Antibody designs against a Saccharothrix acyl carrier protein

Target sequence: MSVEIVNAISTVIRELIPEYEGDIDLSSNFEEMGVDSLSRVDLVVALEREFSVTIPDSVLAELTTVGDLVAFVESAETAGSVAR

Starting heavy (HC) and light (LC) variable domains, each numbered sequentially: VH: QVQLQESGPGLVKPSETLSLTCTVSGGSISSSVLIWGWIRQPPGKGLEWIGSIYYGGSTNYNPSLKSRVTISVDTSKNQFSLKMNSMTAADTAVYYCARLGVQYIEESDTFRPSRVDYWGQGTLVTVSS VL: QSALTQPPSVSGAPGQRVAISCTGSSANIGAGNNVHWYQQLPRTAPKLLIYGNSKRPSGVPDRFSGSQSGTSASLVITGLQPEDEADYFCQSYDNSVSGLVFGTGTKVTVL

Structure prediction before any mutation:
């Protein structure tokens, strides 16, 4: 799970910020990699689709590192499980 | 990858306060979006949820224990803690710290604990005079 | 206080099928809250076995399966192995206590 999530994040960041040449790991800081607020939205949308999770705006505002995002996706409950 | 380890006294006298600490490794407790919790198991019996803490300091406690329980976070040490007052023999149990799954409730824009993703090793706390 | 009800014990010979029921209420399973299952080997911490009613974490054999219907859930073990001898607990979220609720536990004995 974690490896799959890290790989997905890396793939999307390489697409969004093709000039970034550094390593991408759990400690990588979004701001330092040049992932701005708009790019963060694109990253989140990609992960929501791939892993069938919801990443709300309040979580998006708290994202600092790749590790933060990995931990949330890993811990999130799969969509559609709560009945009315 | 994430590992949790409880520490604290194994023996507590009746009426005294239990204080336990959970040290997190392989992940950060200062992650803004995770839920951490405490669960206990009396010897030979079932599991009881004690409470949880969202990283921002919001707590939720089992109503049967709420008056005696405090859960807190120390981000500088990558730790969270349990304090339980007025211990009795009925509180003798193995105490587990945990990282909990997070469920987002879209209708109210809120989060709640769901499953237990990672359990600590557990520490036996005996309450005896 | 509130607990999900499980049979105290079930047993089977190696290779057999055993099922463990988990009965809740309208405040938990009946409210549509997911059911999770934990295996606890002797003198060890529990570990996640089934989550989201029926999903298996990586490393859990497919002979373990979970299901949910109405206010109840079930864990099924097929091809029972000696190493499956353990305590099994179901768990859900209870709206009335706004927190986690666990089952009473089932000891599986392999004959």
């Amino acid at each position: 799970m974690s490896v799959e999530i890290v790989n997905a994040i890396s793939t999307v960041i390489r697409e969004l910020i093709p000039e970034y040449e550094g390593d991408i790991d759990l400690s990588s800081n979004f701001e330092e990699m040049g992932v701005d607020s708009l790019s963060r939205v694109d990253l989140v949308v990609a992960l929501e689709r791939e892993f069938s999770v919801t990443i709300p705006d309040s979580v998006l505002a708290e994202l600092t590192t790749v590790g933060d995002l990995v931990a949330f996706v890993e811990s999130a409950e799969t969509a559609g499980s709560v009945a009315r | 990858q994430v590992q949790l380890q409880e520490s604290g006294p194994g023996l507590v006298k009746p009426s005294e306060t239990l204080s336990l600490t959970c040290t997190v490794s392989g992940g950060s407790i200062s992650s803004s979006v995770l839920i951490w919790g405490w669960i206990r198991q009396p010897p030979g019996k079932g599991l009881e949820w004690i409470g949880s803490i969202y990283y921002g300091g919001s707590t939720n406690y089992n109503p049967s224990l709420k008056s005696r329980v405090t859960i807190s976070v120390d981000t500088s040490k990558n730790q969270f803690s349990l304090k339980m007052n007025s211990m009795t023999a009925a509180d003798t149990a193995v105490y587990y710290c945990a990282r909990l799954g997070v469920q987002y409730i879209e209708e109210s824009d809120t989060f709640r604990p769901s499953r237990v993703d990672y359990w600590g090793q557990g520490t036996l706390v005996t309450v005896s005079s | 206080q509130s607990a999900l009800t499980q049979p105290p014990s079930v047993s089977g010979a190696p290779g057999q099928r055993v099922a463990i029921s988990c009965t809740g209420s309208s405040a938990n399973i009946g409210a549509g809250n997911n059911v999770h299952w934990y295996q606890q080997l002797p003198r060890t911490a529990p570990k996640l076995l089934i989550y989201g009613n029926s999903k298996r974490p990586s490393g859990v054999p497919d002979r373990f399966s979970g299901s949910q219907s109405g206010t109840s859930a079930s864990l099924v073990i097929t091809g029972l192995q000696p190493e499956d001898e353990a305590d099994y607990f179901c768990q859900s979220y209870d709206n009335s206590v706004s927190g986690l609720v666990f089952g009473t536990g089932t000891k599986v004995t392999v004959l």

Every structure, and every gain, loss or tie in binding, is a computational estimate rather than a measurement.

Is HC Y55R + LC N34D+K55N predicted to weaken binding? Yes, and no reliable pose emerges. Originally HC Y55 hydrogen-bonds to target E62, LC N34 to target E77 and LC K55 to target T78. Aspartate may repel E77, although the three effects cannot be separated.

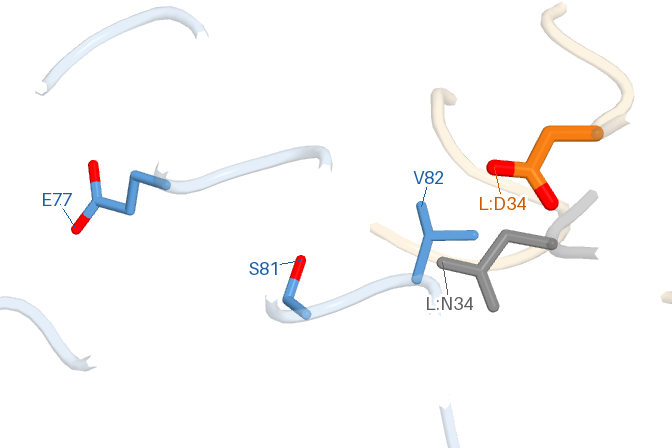
LC N34D near target E77, S81 and V82, with old side chains gray, new ones orange and target residues blue. These views use one predicted model apiece and draw its polar contacts as dashes; the discussion ignores those that don't recur across predictions.

Is HC E107G+D109G predicted to bind more strongly? No, more weakly, with an uncertain pose. In the incumbent, the best design so far, HC E107 forms a salt bridge with target R84 and HC D109 grazes target S58. Two glycines remove those side chains and may make CDR-H3 too flexible.

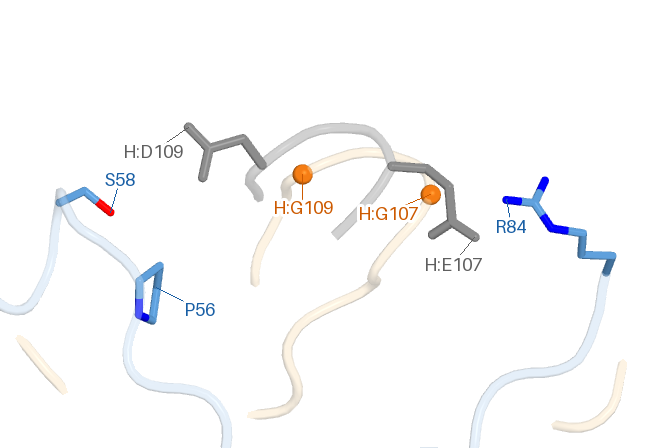
HC E107G+D109G laid onto the incumbent's pose, with target P56, S58 and R84.

Tighter or looser predicted binding after HC S32T+R99I? Looser, and the binder cannot be placed reliably. HC S32 rests against target E62, while HC R99 pairs with target E74. Isoleucine cannot supply that salt bridge, a plausible cause of the loss.

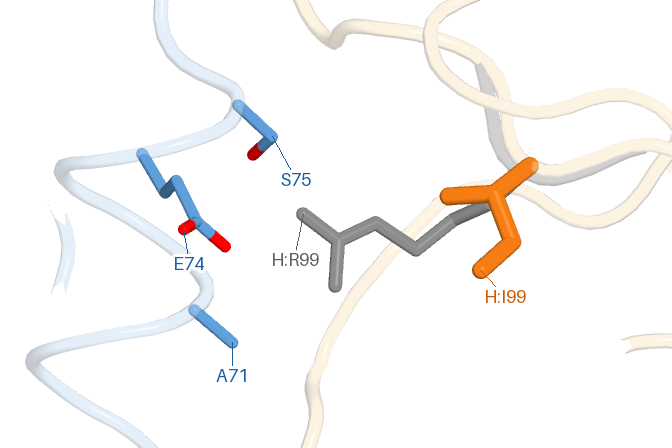
HC R99I overlaid on the incumbent's pose, with target A71, E74 and S75.

Does HC S32L+F111L+Y118H make a weaker binder in the model? Yes, with no dependable pose. It changes the contact with target E62, shrinks the side chain lying on target P56 and V59, and alters a glancing contact with target E74. Leucine may cover that nonpolar patch less well than HC F111.

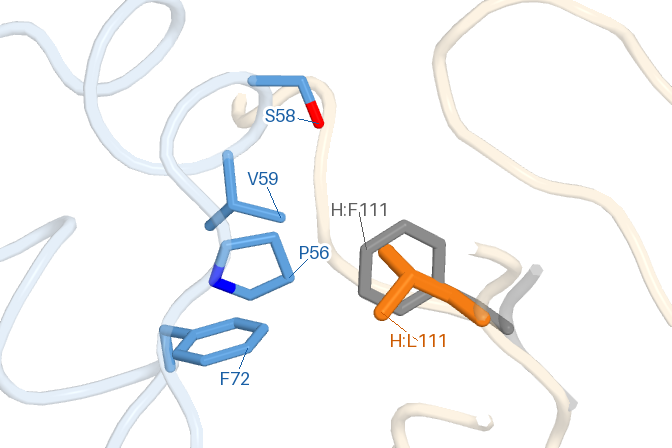
HC F111L beside target P56, S58, V59 and F72.

Is HC S31N+E107Q expected to bind more strongly? No, it appears comparable. HC N31 hydrogen-bonds to the backbone of target D68, which serine only brushed, while HC Q107 loses the salt bridge to target R84. Either that bridge matters little or the new bond offsets it.

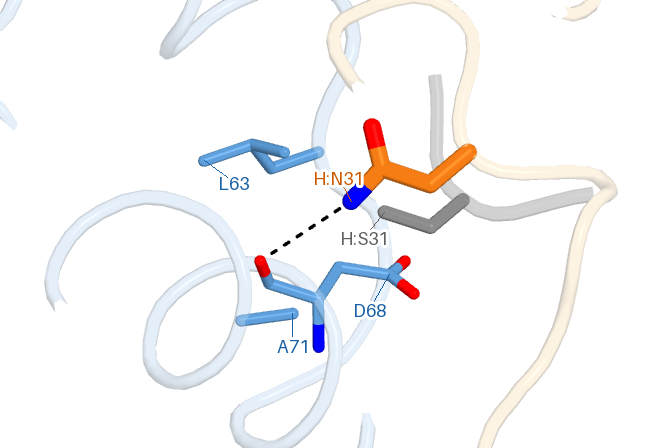
HC S31N with target L63, D68 and A71.

Tighter or looser in the model after HC V33I+Y55H? Neither, really. HC I33 sits on target V59 and F72 just as valine does. HC H55 gives up tyrosine's hydrogen bond to target E62, suggesting that this bond is dispensable.

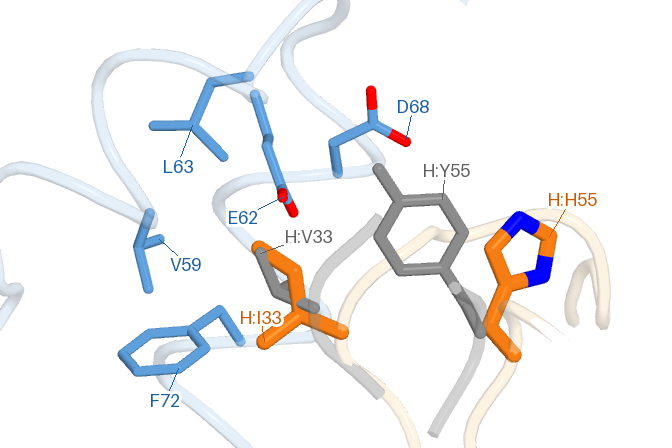
HC V33I+Y55H with target V59, E62, L63, D68 and F72.

Would HC S32Y+R115E be predicted to weaken binding? Yes, and the pose becomes uncertain. HC R115 bonds to the backbone of target E74 and forms a salt bridge with target E77. Reversing its charge probably brings repulsion, though the bulky tyrosine near target E62 may also contribute.

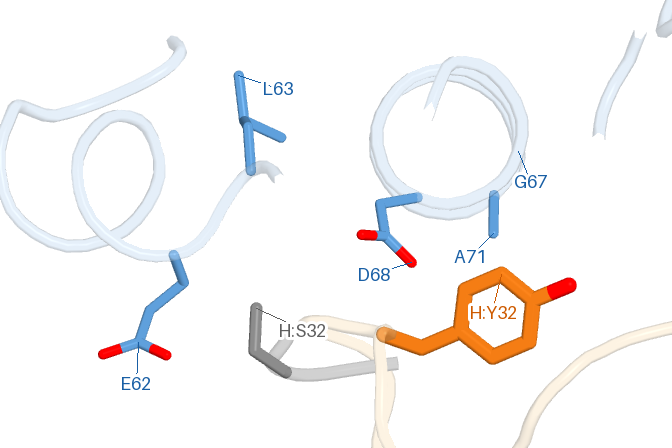
HC S32Y laid onto the incumbent's pose, with target E62, L63, G67, D68 and A71.

Is HC V33F+Y118L predicted to bind more strongly? No, more weakly, without a trustworthy pose. It enlarges the side chain on target V59 and F72 and removes the tyrosine skimming target E74. The contacts do not reveal which replacement is responsible.

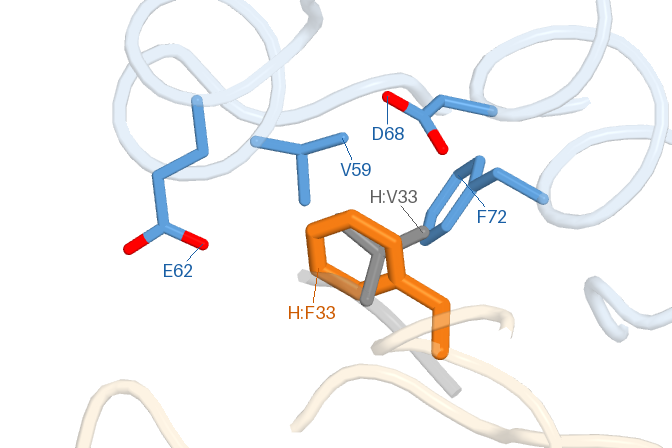
HC V33F with target V59, E62, D68 and F72.

Tighter or looser predicted binding after HC S32K + LC G52Q? Tighter, and this design becomes the incumbent. Where glycine makes no lasting contact, LC Q52 lies against target E77 and hydrogen-bonds to both the backbone and side chain of target T78. HC K32 only grazes target E62, and LC K55 no longer packs against T78. The glutamine's reach into this polar loop is the likelier benefit, though it is not tested alone.

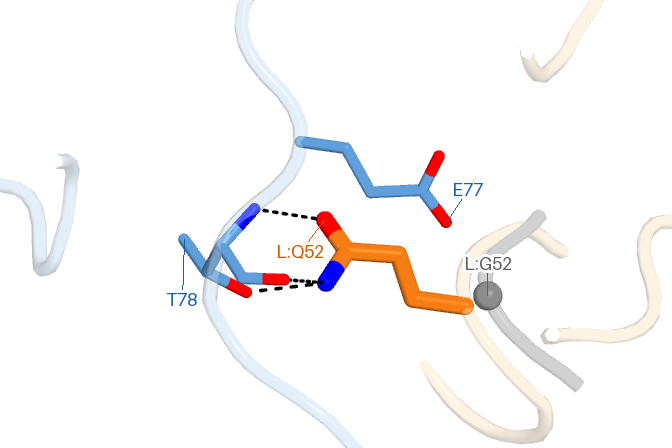
LC G52Q with target E77 and T78.

Is HC Q103N+Y118L + LC H36Y a weaker binder by prediction? Yes, with no reliable placement. HC Q103 rests on target E77, LC H36 brushes it, and HC Y118 brushes target E74. A shorter amide and a larger ring may fit poorly around E77, but the loss of HC Y118 is again a suspect.

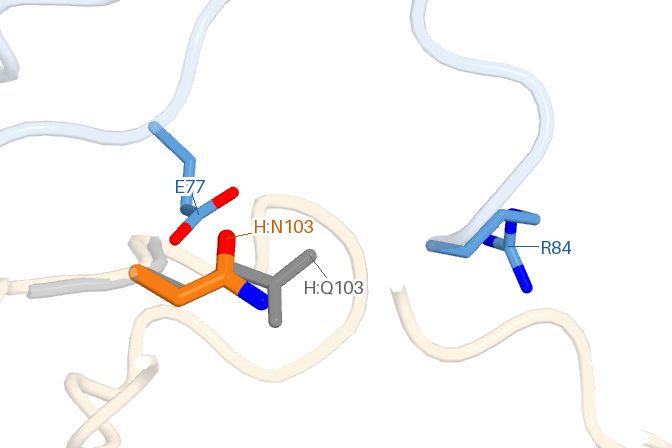
HC Q103N with target E77 and R84.

Is HC F111W+Y118Q + LC Q52M expected to bind more strongly? No, far more weakly, and the pose is unresolved. Methionine cannot reproduce the hydrogen bonds from LC Q52 to target T78. Tryptophan may crowd the spot HC F111 fills on target P56, V59 and F72, and the tyrosine near target E74 goes too.

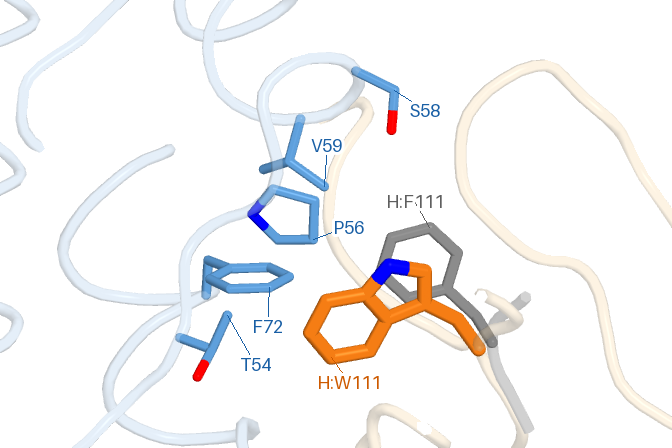
HC F111W with target T54, P56, S58, V59 and F72.

Tighter or looser in the model after HC L34F+R115N? Much looser, with no dependable pose. HC L34 sits against target A71, where a ring may not fit. Asparagine lacks the charge and reach of HC R115, which bonds to the backbone of target E74.

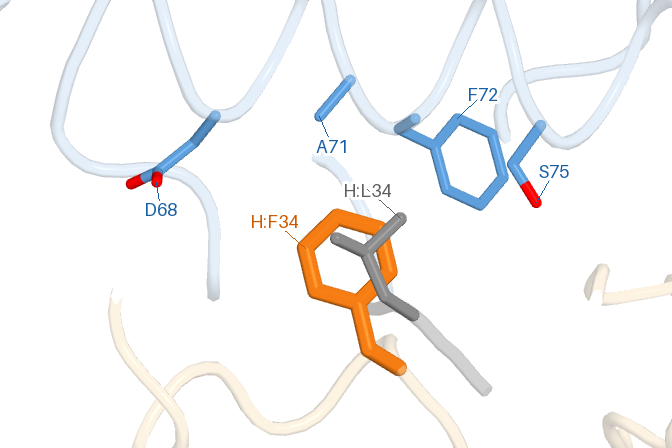
HC L34F with target D68, A71, F72 and S75.

Does HC V102D+S114L weaken predicted binding? Yes, greatly, leaving the pose uncertain. HC V102 makes backbone-to-backbone hydrogen bonds with target S75 and E77, and HC S114 also bonds to E77. The design puts a negative charge near that glutamate and removes a hydroxyl partner, both plausibly costly.

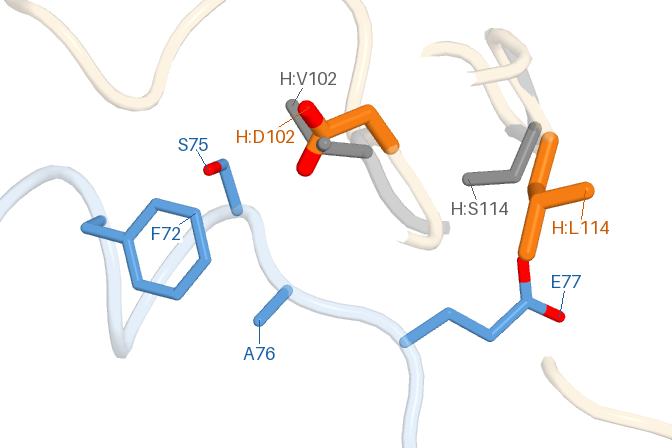
HC V102D+S114L overlaid on the incumbent's pose, with target F72, S75, A76 and E77.

Is HC S31Y+V33F predicted to bind more strongly? Yes, and it takes over as the incumbent. HC Y31 spreads across target G67, D68 and A71, where serine hardly reaches D68. HC F33 keeps valine's contacts with target V59, E62 and F72, while HC K32 gains hydrogen bonds to target T64 and the E62 backbone. The rings probably cover the helical surface more fully. HC V33F also appears in an earlier losing design, so that loss may reflect HC Y118L or the different background.

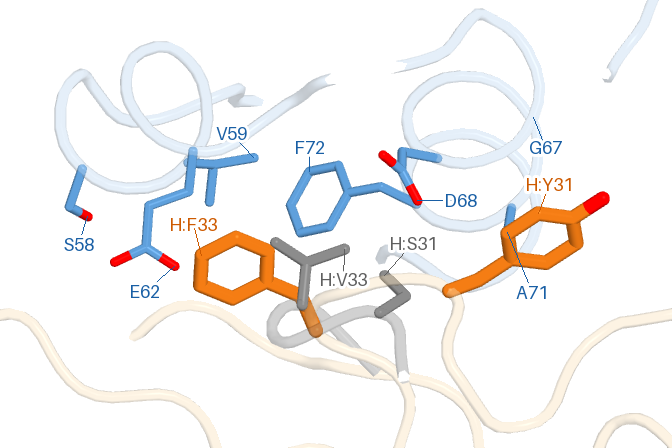
HC S31Y+V33F with target S58, V59, E62, G67, D68, A71 and F72.

Tighter or looser predicted binding after HC F111M+R115L? Looser. HC M111 just grazes target V59, whereas phenylalanine covers target P56, V59 and F72. HC L115 trades the bond to the target E74 backbone for packing on target T78 and A79. The pose shifts and HC Y31 loses its packing on target D68; the contacts gained apparently do not compensate.

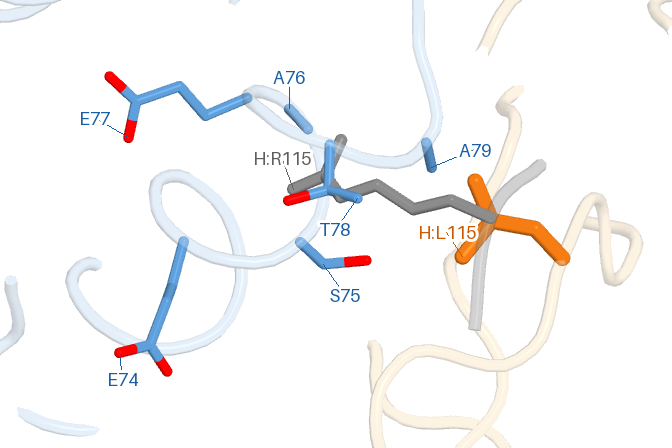
HC R115L with target E74, S75, A76, E77, T78 and A79.

Is HC F33D+D109Y+D117Q expected to be a weaker binder? Yes, far weaker, with no reliable pose. HC D109 only skims target S58, and HC D117 target E74 and S75. The likeliest problem is exchanging the HC F33 ring for a charge against nonpolar target V59 and F72 and acidic target E62.

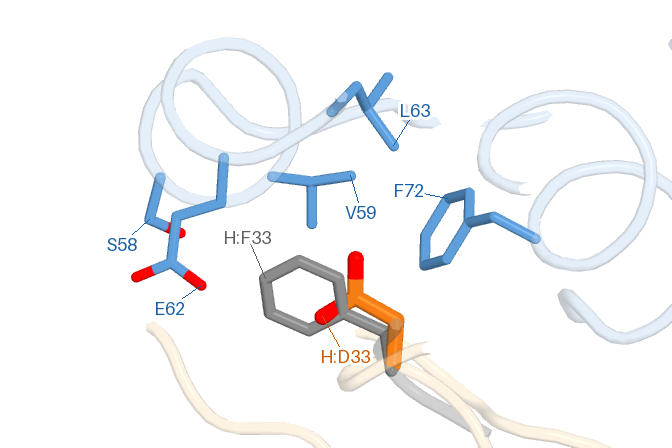
HC F33D laid onto the incumbent's pose, with target S58, V59, E62, L63 and F72.

Is HC D117I + LC H36P+V97I predicted to bind more strongly? Yes, and it becomes the incumbent. HC I117 packs against target S75 and removes a negative charge near target E74. HC R99 gains hydrogen bonds to S75 and the target A71 backbone, and HC F33 reaches target L63. These gains may outweigh the bonds lost from LC H36 and HC Q103 to target E77, and from HC K32 to target T64. Neither LC P36 nor LC I97 contacts the target steadily, and no single replacement can be credited.

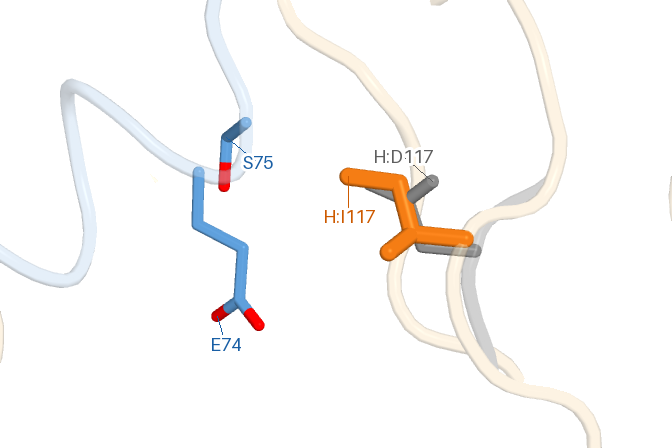
HC D117I with target E74 and S75.

Tighter or looser in the model after HC V102I+E106P? Neither, really, so the incumbent stays. HC I102 keeps the backbone bonds to target S75 and E77 and extends its packing to target F72 and A76. HC position 106 has no lasting contact either way. The added contacts bring no evident gain.

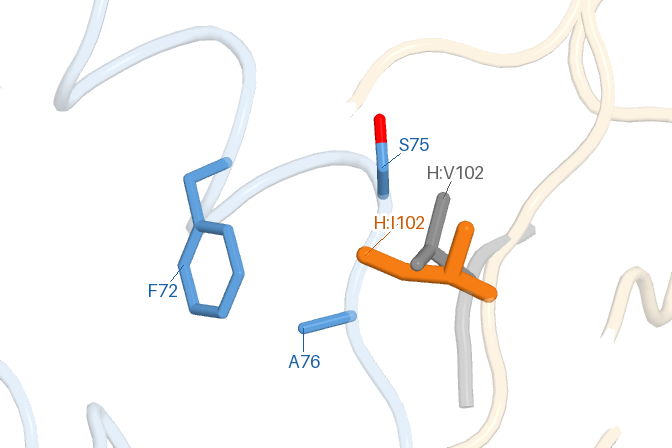
HC V102I with target F72, S75 and A76.

The best design overall carries HC S31Y+S32K+V33F+D117I + LC H36P+G52Q+V97I. It is predicted to bind far better than the start, with a confidently modelled interface.

Its sequence: VH: QVQLQESGPGLVKPSETLSLTCTVSGGSISYKFLIWGWIRQPPGKGLEWIGSIYYGGSTNYNPSLKSRVTISVDTSKNQFSLKMNSMTAADTAVYYCARLGVQYIEESDTFRPSRVIYWGQGTLVTVSS VL: QSALTQPPSVSGAPGQRVAISCTGSSANIGAGNNVPWYQQLPRTAPKLLIYQNSKRPSGVPDRFSGSQSGTSASLVITGLQPEDEADYFCQSYDNSISGLVFGTGTKVTVL

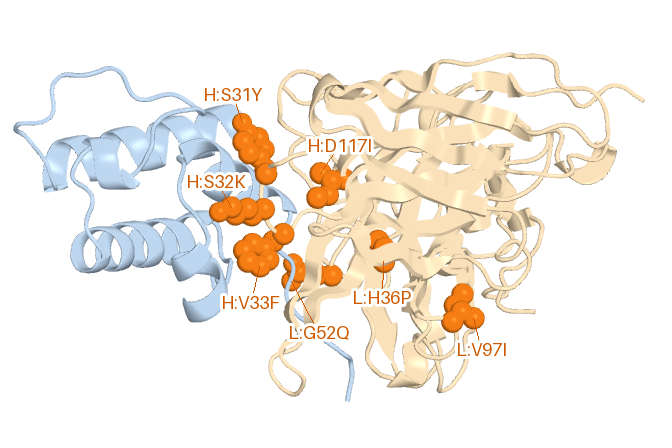
The whole final complex, target pale blue and binder pale orange, with side chains that differ from the start as orange spheres.

The predictions favor nonpolar cover for the target's helical surface: phenylalanine at HC 33 and 111 over target V59 and F72, tyrosine at HC 31 over target G67, D68 and A71, and leucine at HC 34 against A71. HC K32 adds hydrogen bonding at target E62.

Along target E74 to T78, they favor positive charges and hydrogen-bond donors: HC R99, R115, S114 and Y118, with LC N34 and Q52. Valine or isoleucine at HC 102 keeps the backbone pairing, and isoleucine suits HC 117.

They disfavor new acidic residues at HC 33, 102 and 115 or LC 34, paired glycines in CDR-H3, and replacing HC F111, R115 or Y118. Each of these is tested only alongside other replacements, so the individual lessons remain inferences.